# Designing a nanobody against a YceI-like protein

The target was a lipid/polyisoprenoid-binding YceI-like domain-containing protein from Rhodobacterales.

Target sequence: MLSRRQTLLGLISLVGSPGLATAVGASESPGYVLDLASTEVRFGFQLNGFWQNGTMPILSSHIALNPKRLAATRVSVSLDASAAKTGLIFATQAMTSPEVLNVEKFPTISFATRRILLSPEGRLSNGAEVIGDLTLRGVTRPLSLSVDLFRRPGSAVEDLSRLDFSLRGSLSRAAFGASGYPKLVSDTVRLDIRASLQQVI

Starting nanobody, numbered sequentially along the chain: EVQLVESGGGLVQPGGSLRLSCAASGFTVNKHFMSWVRQAPGKGLEWIGRISKSGRTDYNPSLQSLVTISRDNSKNTLYLQMNSLRAEDTATYYCARTDPGTIGFFGYWGQGTTVTVSS

Folding the sequences together gives this model.
């Protein structure tokens, strides 16, 4: 059943007033939302010693980012593990099975930031890391991602309307209990994430 | 004036190789960290790798076996060698210099050079 509370949002909470913070009022301050069309969560694994790639769709995200306080950035993301794709039917079926991701019981994978380590030069690039908690197959473990942050190519240094992230890392399947098919599929999974954020007006 | 000009893009068959160049002017390439990044159509930016002031390279692990960054200080030029190209490597490729004092952003970008890997 769709619940429509548009009348209240349209009067008080939809459009920000000077004295009230609303969801619509937040659209006029610096805020960022994930541009799903330009964002891709990729992972890599070895099948019989050869690298294979897959993708996993994003279900939801929450991003609190202030470019003037990059170390205070907070991100939480939920992924649809049941919709993972690898381009190989066997590999996709094995990955979603009870011996690996067990998506019937654990349909989502989630990540939430704990801290941001800026580079020695204070950048979210060139040695910067995003550290958070990854929950995969019901097991939560820390994950560190190397990160590089970009403005739109060719833009003025003041133009923060679009922020692109390249994040890289790896994990052990065994650390999450996802150890099935150990003779066929590597324990190490490489992560290669492209995320695009659009400033909300 | 600082300028970065990429060249060497074009159409390449799958499995082919290509070497991109980035001619720098207005600064000395070995005095800065220099990076290669790419952007596939409709996608976000992907970091390929960087070369330090001393010449040490660091790569995106997903691309590490396919790419090599080098430079020629006498020509003030940065290079990206790409091998075993695939359709997914179709992108605009940029070189960039890390701008001192810029938090989390590269300060100077080239215009980019387009690589199309197509049957």
């Amino acid at each position: 059943m769709l619940s429509r509370r548009q009348t209240l949002l349209g009067l008080i909470s939809l459009v920000g007033s000077p004295g009230l913070a609303t969801a619509v009022g937040a659209s006029e301050s610096p805020g960022y939302v994930l541009d799903l069309a330009s964002t891709e969560v990729r992972f890599g694994f070895q099948l019989n010693g050869f690298w294979q790639n897959g993708t996993m769709p994003i279900l939801s995200s929450h991003i609190a980012l202030n470019p003037k306080r990059l170390a205070a950035t907070r991100v939480s993301v939920s992924l649809d593990a049941s919709a993972a794709k690898t381009g190989l039917i066997f590999a996709t079926q094995a990955m979603t099975s009870p011996e690996v991701l067990n998506v019937e019981k654990f349909p989502t994978i989630s990540f939430a930031t704990r801290r941001i380590l800026l580079s020695p030069e204070g950048r979210l690039s060139n040695g910067a890391e995003v550290i958070g908690d990854l929950t995969l197959r019901g097991v939560t473990r820390p994950l560190s991602l190397s990160v590089d942050l970009f403005r739109r190519p060719g833009s003025a240094v003041e133009d923060l309307s679009r922020l692109d992230f390249s994040l890289r890392g790896s994990l052990s399947r065994a650390a999450f209990g996802a150890s099935g098919y150990p003779k066929l599929v590597s324990d190490t999974v490489r992560l290669d994430i492209r995320a695009s954020l659009q400033q909300v007006i | 004036e600082v300028q970065l000009v990429e060249s060497g893009g074009g159409l390449v068959q799958p499995g082919g190789s290509l070497r991109l160049s980035c001619a720098a002017s207005g600064f000395t390439v070995n005095k800065h960290f220099m990076s290669w990044v790419r952007q596939a159509p409709g996608k976000g930016l992907e970091w390929i790798g960087r070369i330090s002031k001393s010449g040490r390279t660091d790569y995106n692990p997903s691309l590490q076996s396919l790419v090599t960054i080098s430079r020629d200080n006498s020509k003030n030029t940065l290079y990206l060698q790409m091998n075993s190209l695939r359709a997914e490597d179709t992108a605009t490729y940029y070189c960039a210099r890390t701008d001192p004092g810029t938090i989390g952003f590269f300060g100077y970008w080239g215009q980019g050079t387009t690589v199309t890997v197509s049957s």

All structures and binding outcomes described here were predicted by computation, and none was measured.

## 1. R50S/D99Y/G104D

R50S/D99Y/G104D was a predicted loss for binding. The binder's Arg50, in CDR2, had formed a salt bridge with target Asp148 while packing against and hydrogen-bonding to target Asn126. In CDR3, the Asp99 backbone had hydrogen-bonded to target Arg123, and Gly104 had only grazed the target. The variant could not be placed reliably, and no swap could be blamed individually. The starting design remained the current lead.

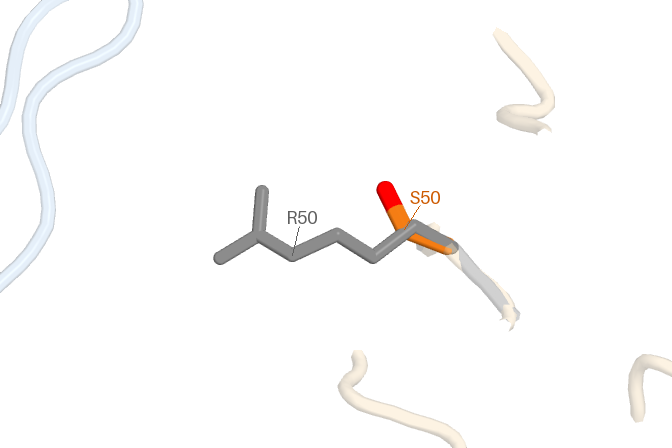
R50S, with the old binder laid onto the new pose; old side chains are gray, new ones orange and target residues blue, though none is near enough to appear here. The close-ups each come from a single predicted structure, whose polar contacts are dashed; the text follows the consensus of the predictions, so the two can differ.

## 2. F33M/T102L/F105Y

F33M/T102L/F105Y was predicted to strongly favor binding. In CDR1, Met33 packed against target Asn126, whereas Phe33 had lacked a steady partner. In CDR3, Leu102 lost the backbone hydrogen bond that Thr102 had made to target Arg123. Binder Tyr105 kept the packing against target Phe150, Arg151 and Leu160, left Leu149 and Leu163, and reached Val157, hydrogen-bonding to its backbone.

The new hydroxyl may have helped, but the swaps were not tested separately. All three were carried forward in the current lead.

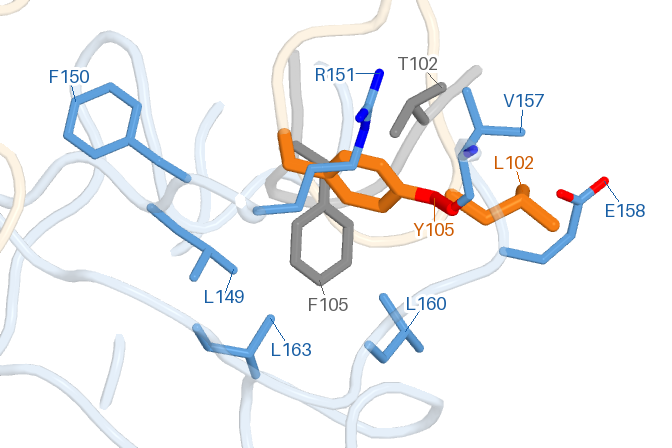
F105Y and T102L, with target residues including Phe150, Arg151, Val157 and Leu160.

## 3. F106S

In models of the complex, the F106S variant bound far less favorably than the current lead and was dropped. Phe106 in CDR3 had rested against target Phe150, with its backbone hydrogen-bonded to target Arg151. No dependable binding arrangement emerged with serine, which was probably too small and polar to replace the aromatic packing.

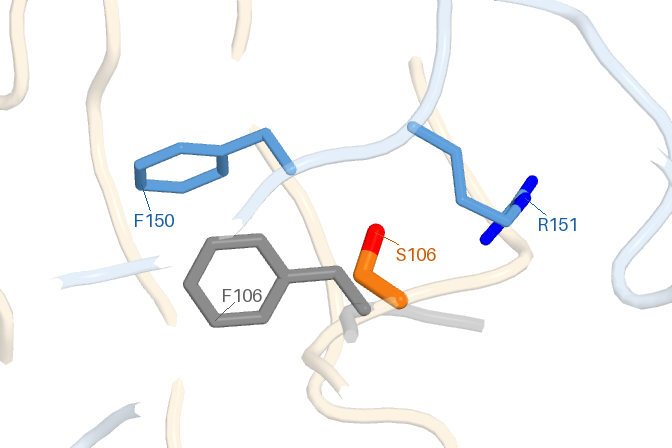
F106S, with target Phe150 and Arg151.

## 4. R50L

R50L was a probable large impairment and was not kept. Leucine could supply neither binder Arg50's salt bridge to target Asp148 nor its hydrogen bond to target Asn126, and the modelled complex became uncertain. Those interactions apparently outweighed any repulsion between Arg50 and the target's nearby Arg168.

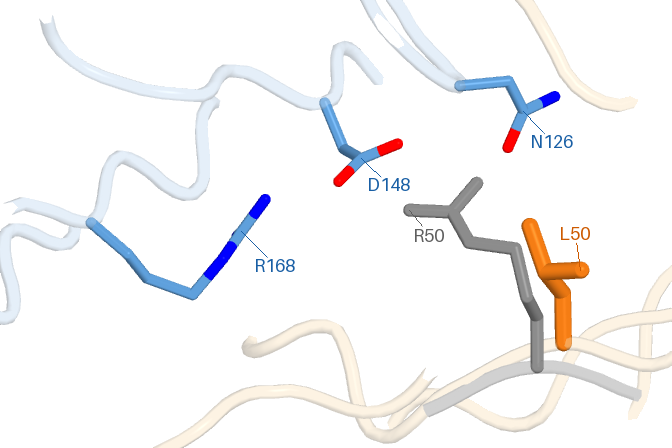
R50L, with target Asn126, Asp148 and Arg168.

## 5. G107S

G107S was a computed loss for binding. The backbone of Gly107 in CDR3 had hydrogen-bonded to target Arg151, whereas Ser107 only brushed target Arg151 and Val157. Glycine may have allowed a loop shape that was harder to adopt with a side chain, and it stayed in the current lead.

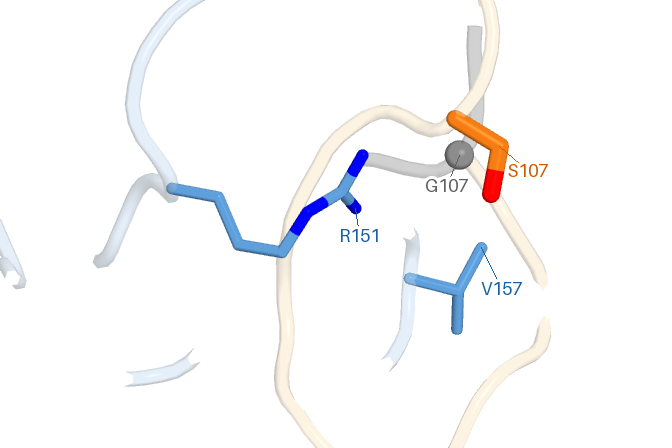
G107S, with target Arg151 and Val157.

## 6. R50K

R50K was predicted to strongly disfavor binding and was discarded. Although lysine preserved the positive charge, the variant had no trustworthy placement on the target. This suggested that the binder needed arginine's long reach and flat guanidinium group to engage target Asp148 and Asn126 together.

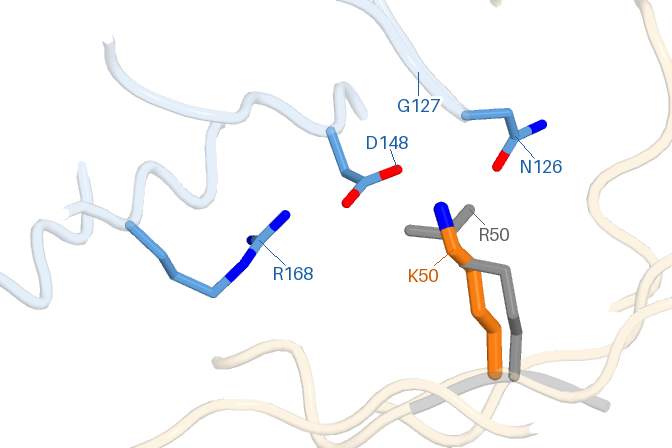
R50K, with target Asn126, Gly127, Asp148 and Arg168.

## 7. M33E/R50N/G107W

In the models, the M33E/R50N/G107W variant bound much less favorably than the current lead, which stood. The swaps replaced binder residues that had contacted target Asn126, Asp148 and Arg151, and the new contacts could not be read with confidence. Losing binder Arg50 was plausibly enough, given the earlier single swaps, so little could be concluded about the other two.

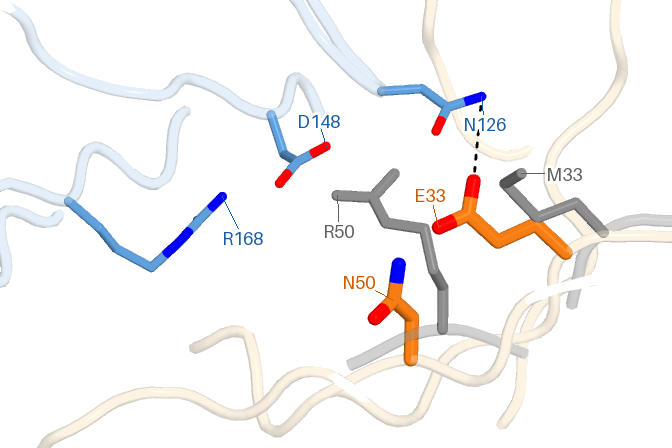
R50N and M33E, with target Asn126, Asp148 and Arg168.

## 8. D99E/P100V/Y105H

D99E/P100V/Y105H was a probable severe impairment and was set aside. In CDR3, Asp99 had made a backbone hydrogen bond to target Arg123, which Pro100 had skimmed, while Tyr105 had packed among target Phe150, Arg151, Val157 and Leu160. No reliable complex was obtained. Losing proline's rigidity or shrinking the aromatic ring could have unsettled the loop, but the effects could not be separated.

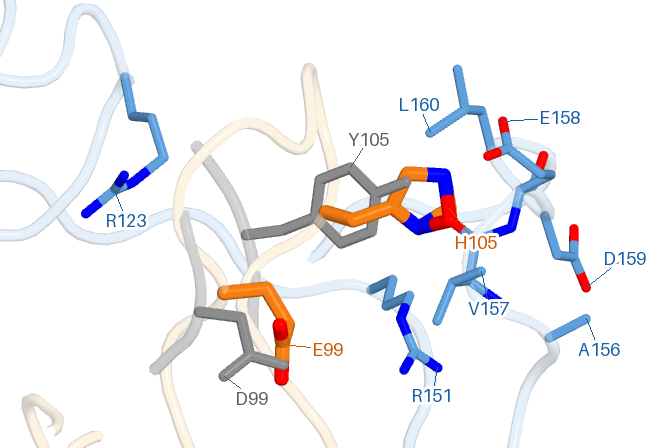
Y105H and D99E, with target residues including Arg123, Arg151, Val157 and Leu160.

## 9. D58N

D58N was a predicted gain for binding and joined the current lead. The swap removed a negative charge from CDR2, but neither Asp58 nor Asn58 touched the target consistently. Elsewhere, binder Tyr105 lost its packing against target Leu160. The contacts did not explain the gain.

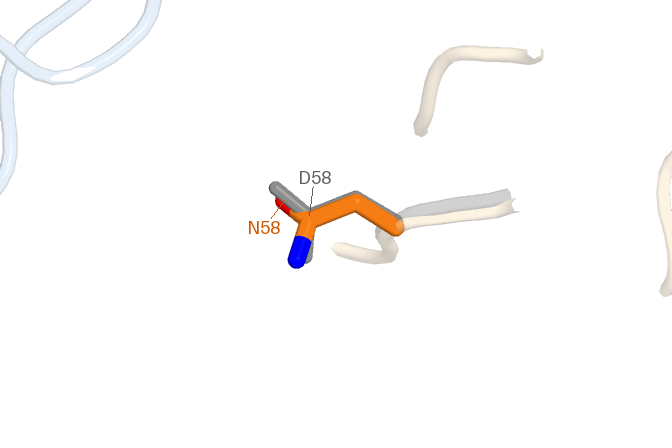
D58N, with no target residue near enough to be drawn.

## 10. I103T

I103T had a roughly neutral influence on predicted binding. Ile103 in CDR3 had packed against target Pro67, Leu149 and Leu160, while the smaller, more polar threonine found no lasting partner. Binder Tyr105 gained packing with target Pro67 and Leu70 and a hydrogen bond to the Pro67 backbone, which may have compensated. The current lead kept Ile103.

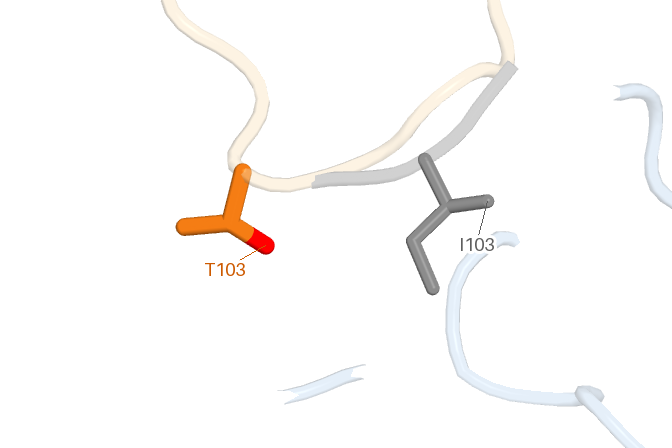
I103T, with the old binder laid onto the new pose and no target residue near enough to be drawn.

## 11. M33L/R50K/P100E

In the modelled complex, the M33L/R50K/P100E variant bound far less favorably than the current lead and was rejected. Binder Leu33 still packed against target Asn126, and Glu100, like the proline, only grazed target Arg123. Binder Lys50 kept the hydrogen bond to target Asn126 but lost the packing there and the salt bridge to Asp148. That made R50K the likeliest cause, consistent with its result alone.

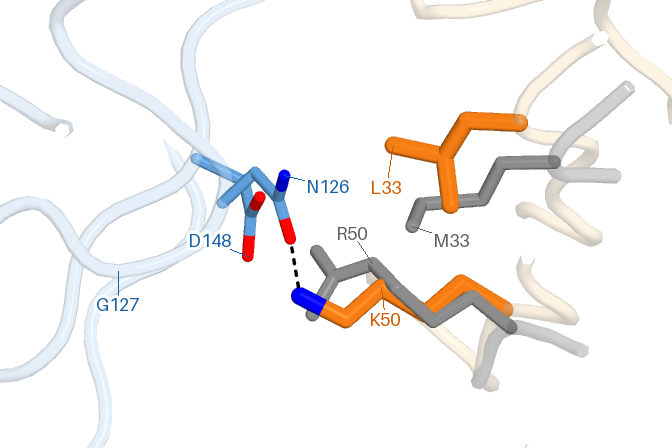
R50K and M33L, with target Asn126, Gly127 and Asp148.

## 12. R50Y/I103Y/Y105Q

R50Y/I103Y/Y105Q was a probable major impairment, leaving the current lead unchanged. It removed the binder's charged partner for target Asp148, enlarged the side chain beside target Pro67, Leu149 and Leu160, and took away a ring that had lain against target Asn126 and Phe150. The resulting geometry was doubtful, and the loss of binder Arg50 may again have sufficed.

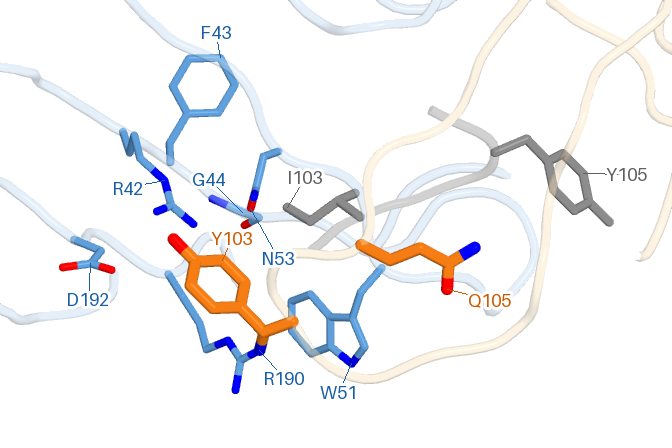
I103Y and Y105Q, with the old binder laid onto the new pose and target residues including Arg42, Trp51, Asn53 and Asp192.

## 13. P100D

P100D was essentially binding-neutral in the prediction and was not adopted. Both proline and aspartate at this CDR3 position made only glancing contact with target Arg123, so the added negative charge produced no salt bridge. Binder Thr98 gained a backbone hydrogen bond to target Asn126, and binder Tyr105 gained packing against target Leu149, without evident benefit.

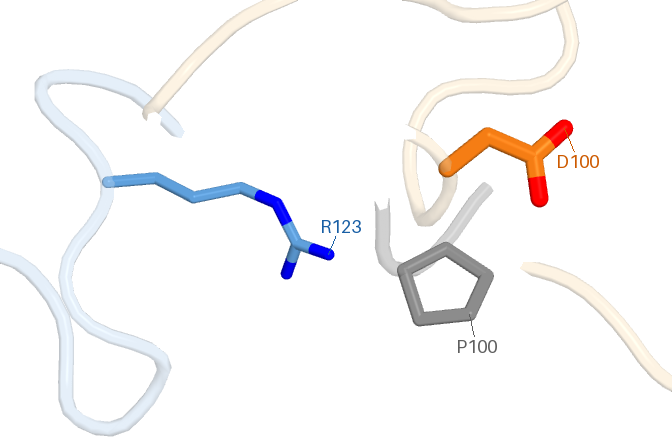
P100D, with target Arg123.

## 14. M33Q/R50H/G107W

M33Q/R50H/G107W was computed to weigh heavily against binding and was dropped. Binder Met33 and Arg50 had both contacted target Asn126, and Gly107 had lightly touched target Arg151. The variant gave no credible bound structure. Histidine, shorter and mostly uncharged, probably could not sustain the salt bridge to target Asp148. The bulky tryptophan may also have disturbed CDR3, though its effect was not isolated.

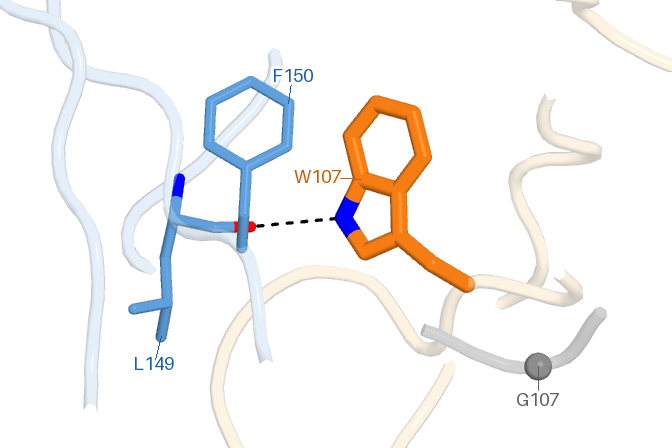
G107W, with the old binder laid onto the new pose and target Leu149 and Phe150.

## 15. F106Y

In models of the complex, the F106Y variant bound far more favorably than the current lead and replaced it. By this stage, binder Phe106 had only been brushing target Arg151. Tyr106 packed against target Phe150 and hydrogen-bonded to target Asp148. Together with the serine result, this suggested that the site rewarded a ring and a hydroxyl in combination, with the ring covering the nonpolar surface and holding the hydroxyl within reach of the carboxylate.

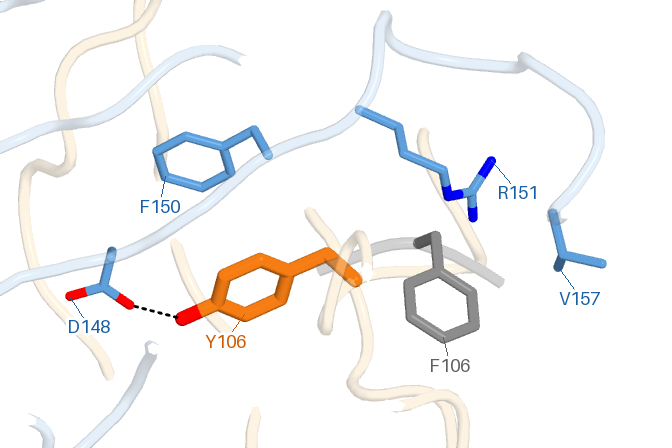
F106Y, with target Asp148, Phe150, Arg151 and Val157.

## 16. Y105V

Y105V was a probable impairment and was not kept. Binder Tyr105 had packed against target Arg123, Ser125 and Asn126 and hydrogen-bonded to Asn126. Valine instead lay against target Leu149, Phe150 and Arg151, while binder Glu46 lost its salt bridge to target Arg42. A short nonpolar side chain apparently could not match tyrosine's reach and hydrogen bonding.

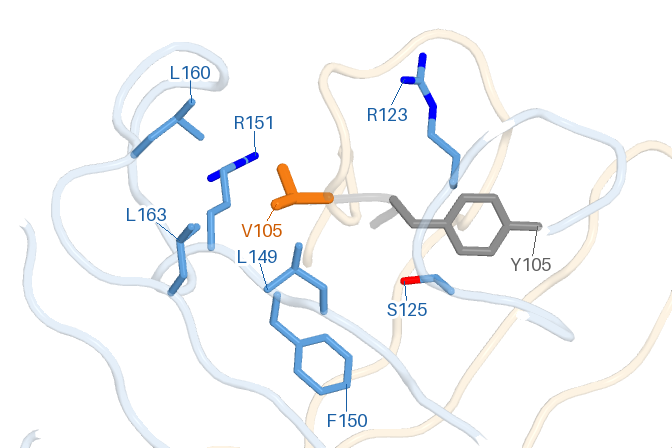
Y105V, with target residues including Arg123, Ser125, Leu149, Phe150 and Arg151.

## The final design and what the target wanted

The best design overall carried F33M/D58N/T102L/F105Y/F106Y. It was predicted to bind far more favorably than the start, with a confidently modelled interface.

Final sequence: EVQLVESGGGLVQPGGSLRLSCAASGFTVNKHMMSWVRQAPGKGLEWIGRISKSGRTNYNPSLQSLVTISRDNSKNTLYLQMNSLRAEDTATYYCARTDPGLIGYYGYWGQGTTVTVSS

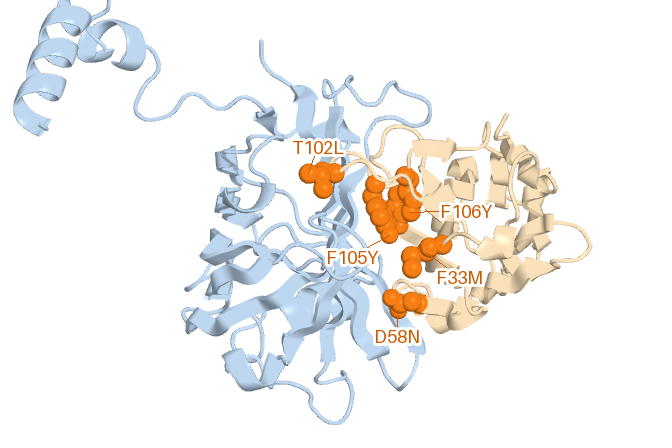
The whole final complex, with the target pale blue, the binder pale orange and side chains that differ from the start as orange spheres.

The predictions favored a binder that surrounded target Phe150 with nonpolar and aromatic side chains, supplied by framework Val37, Leu45, Trp47 and Trp109 and by CDR3 Tyr106. Framework Glu46 added salt bridges to target Arg42 and Arg194. These framework positions were never swapped, so their importance was inferred from contacts alone.

The clearest preferences centered on target Asp148 and Asn126. The models favored arginine at binder position 50 to engage both, tyrosine at 106 to hydrogen-bond to Asp148, and tyrosine over valine at 105, although that residue's partners shifted between models. They also preferred glycine to serine at binder position 107 and, for unclear reasons, asparagine to aspartate at 58. Binder Met33 and Leu102 were supported only as part of a group, while positions 100 and 103 each tolerated a polar swap. Above all, the predictions argued against replacing binder Arg50, even with lysine, and against removing the aromatic rings at 105 and 106.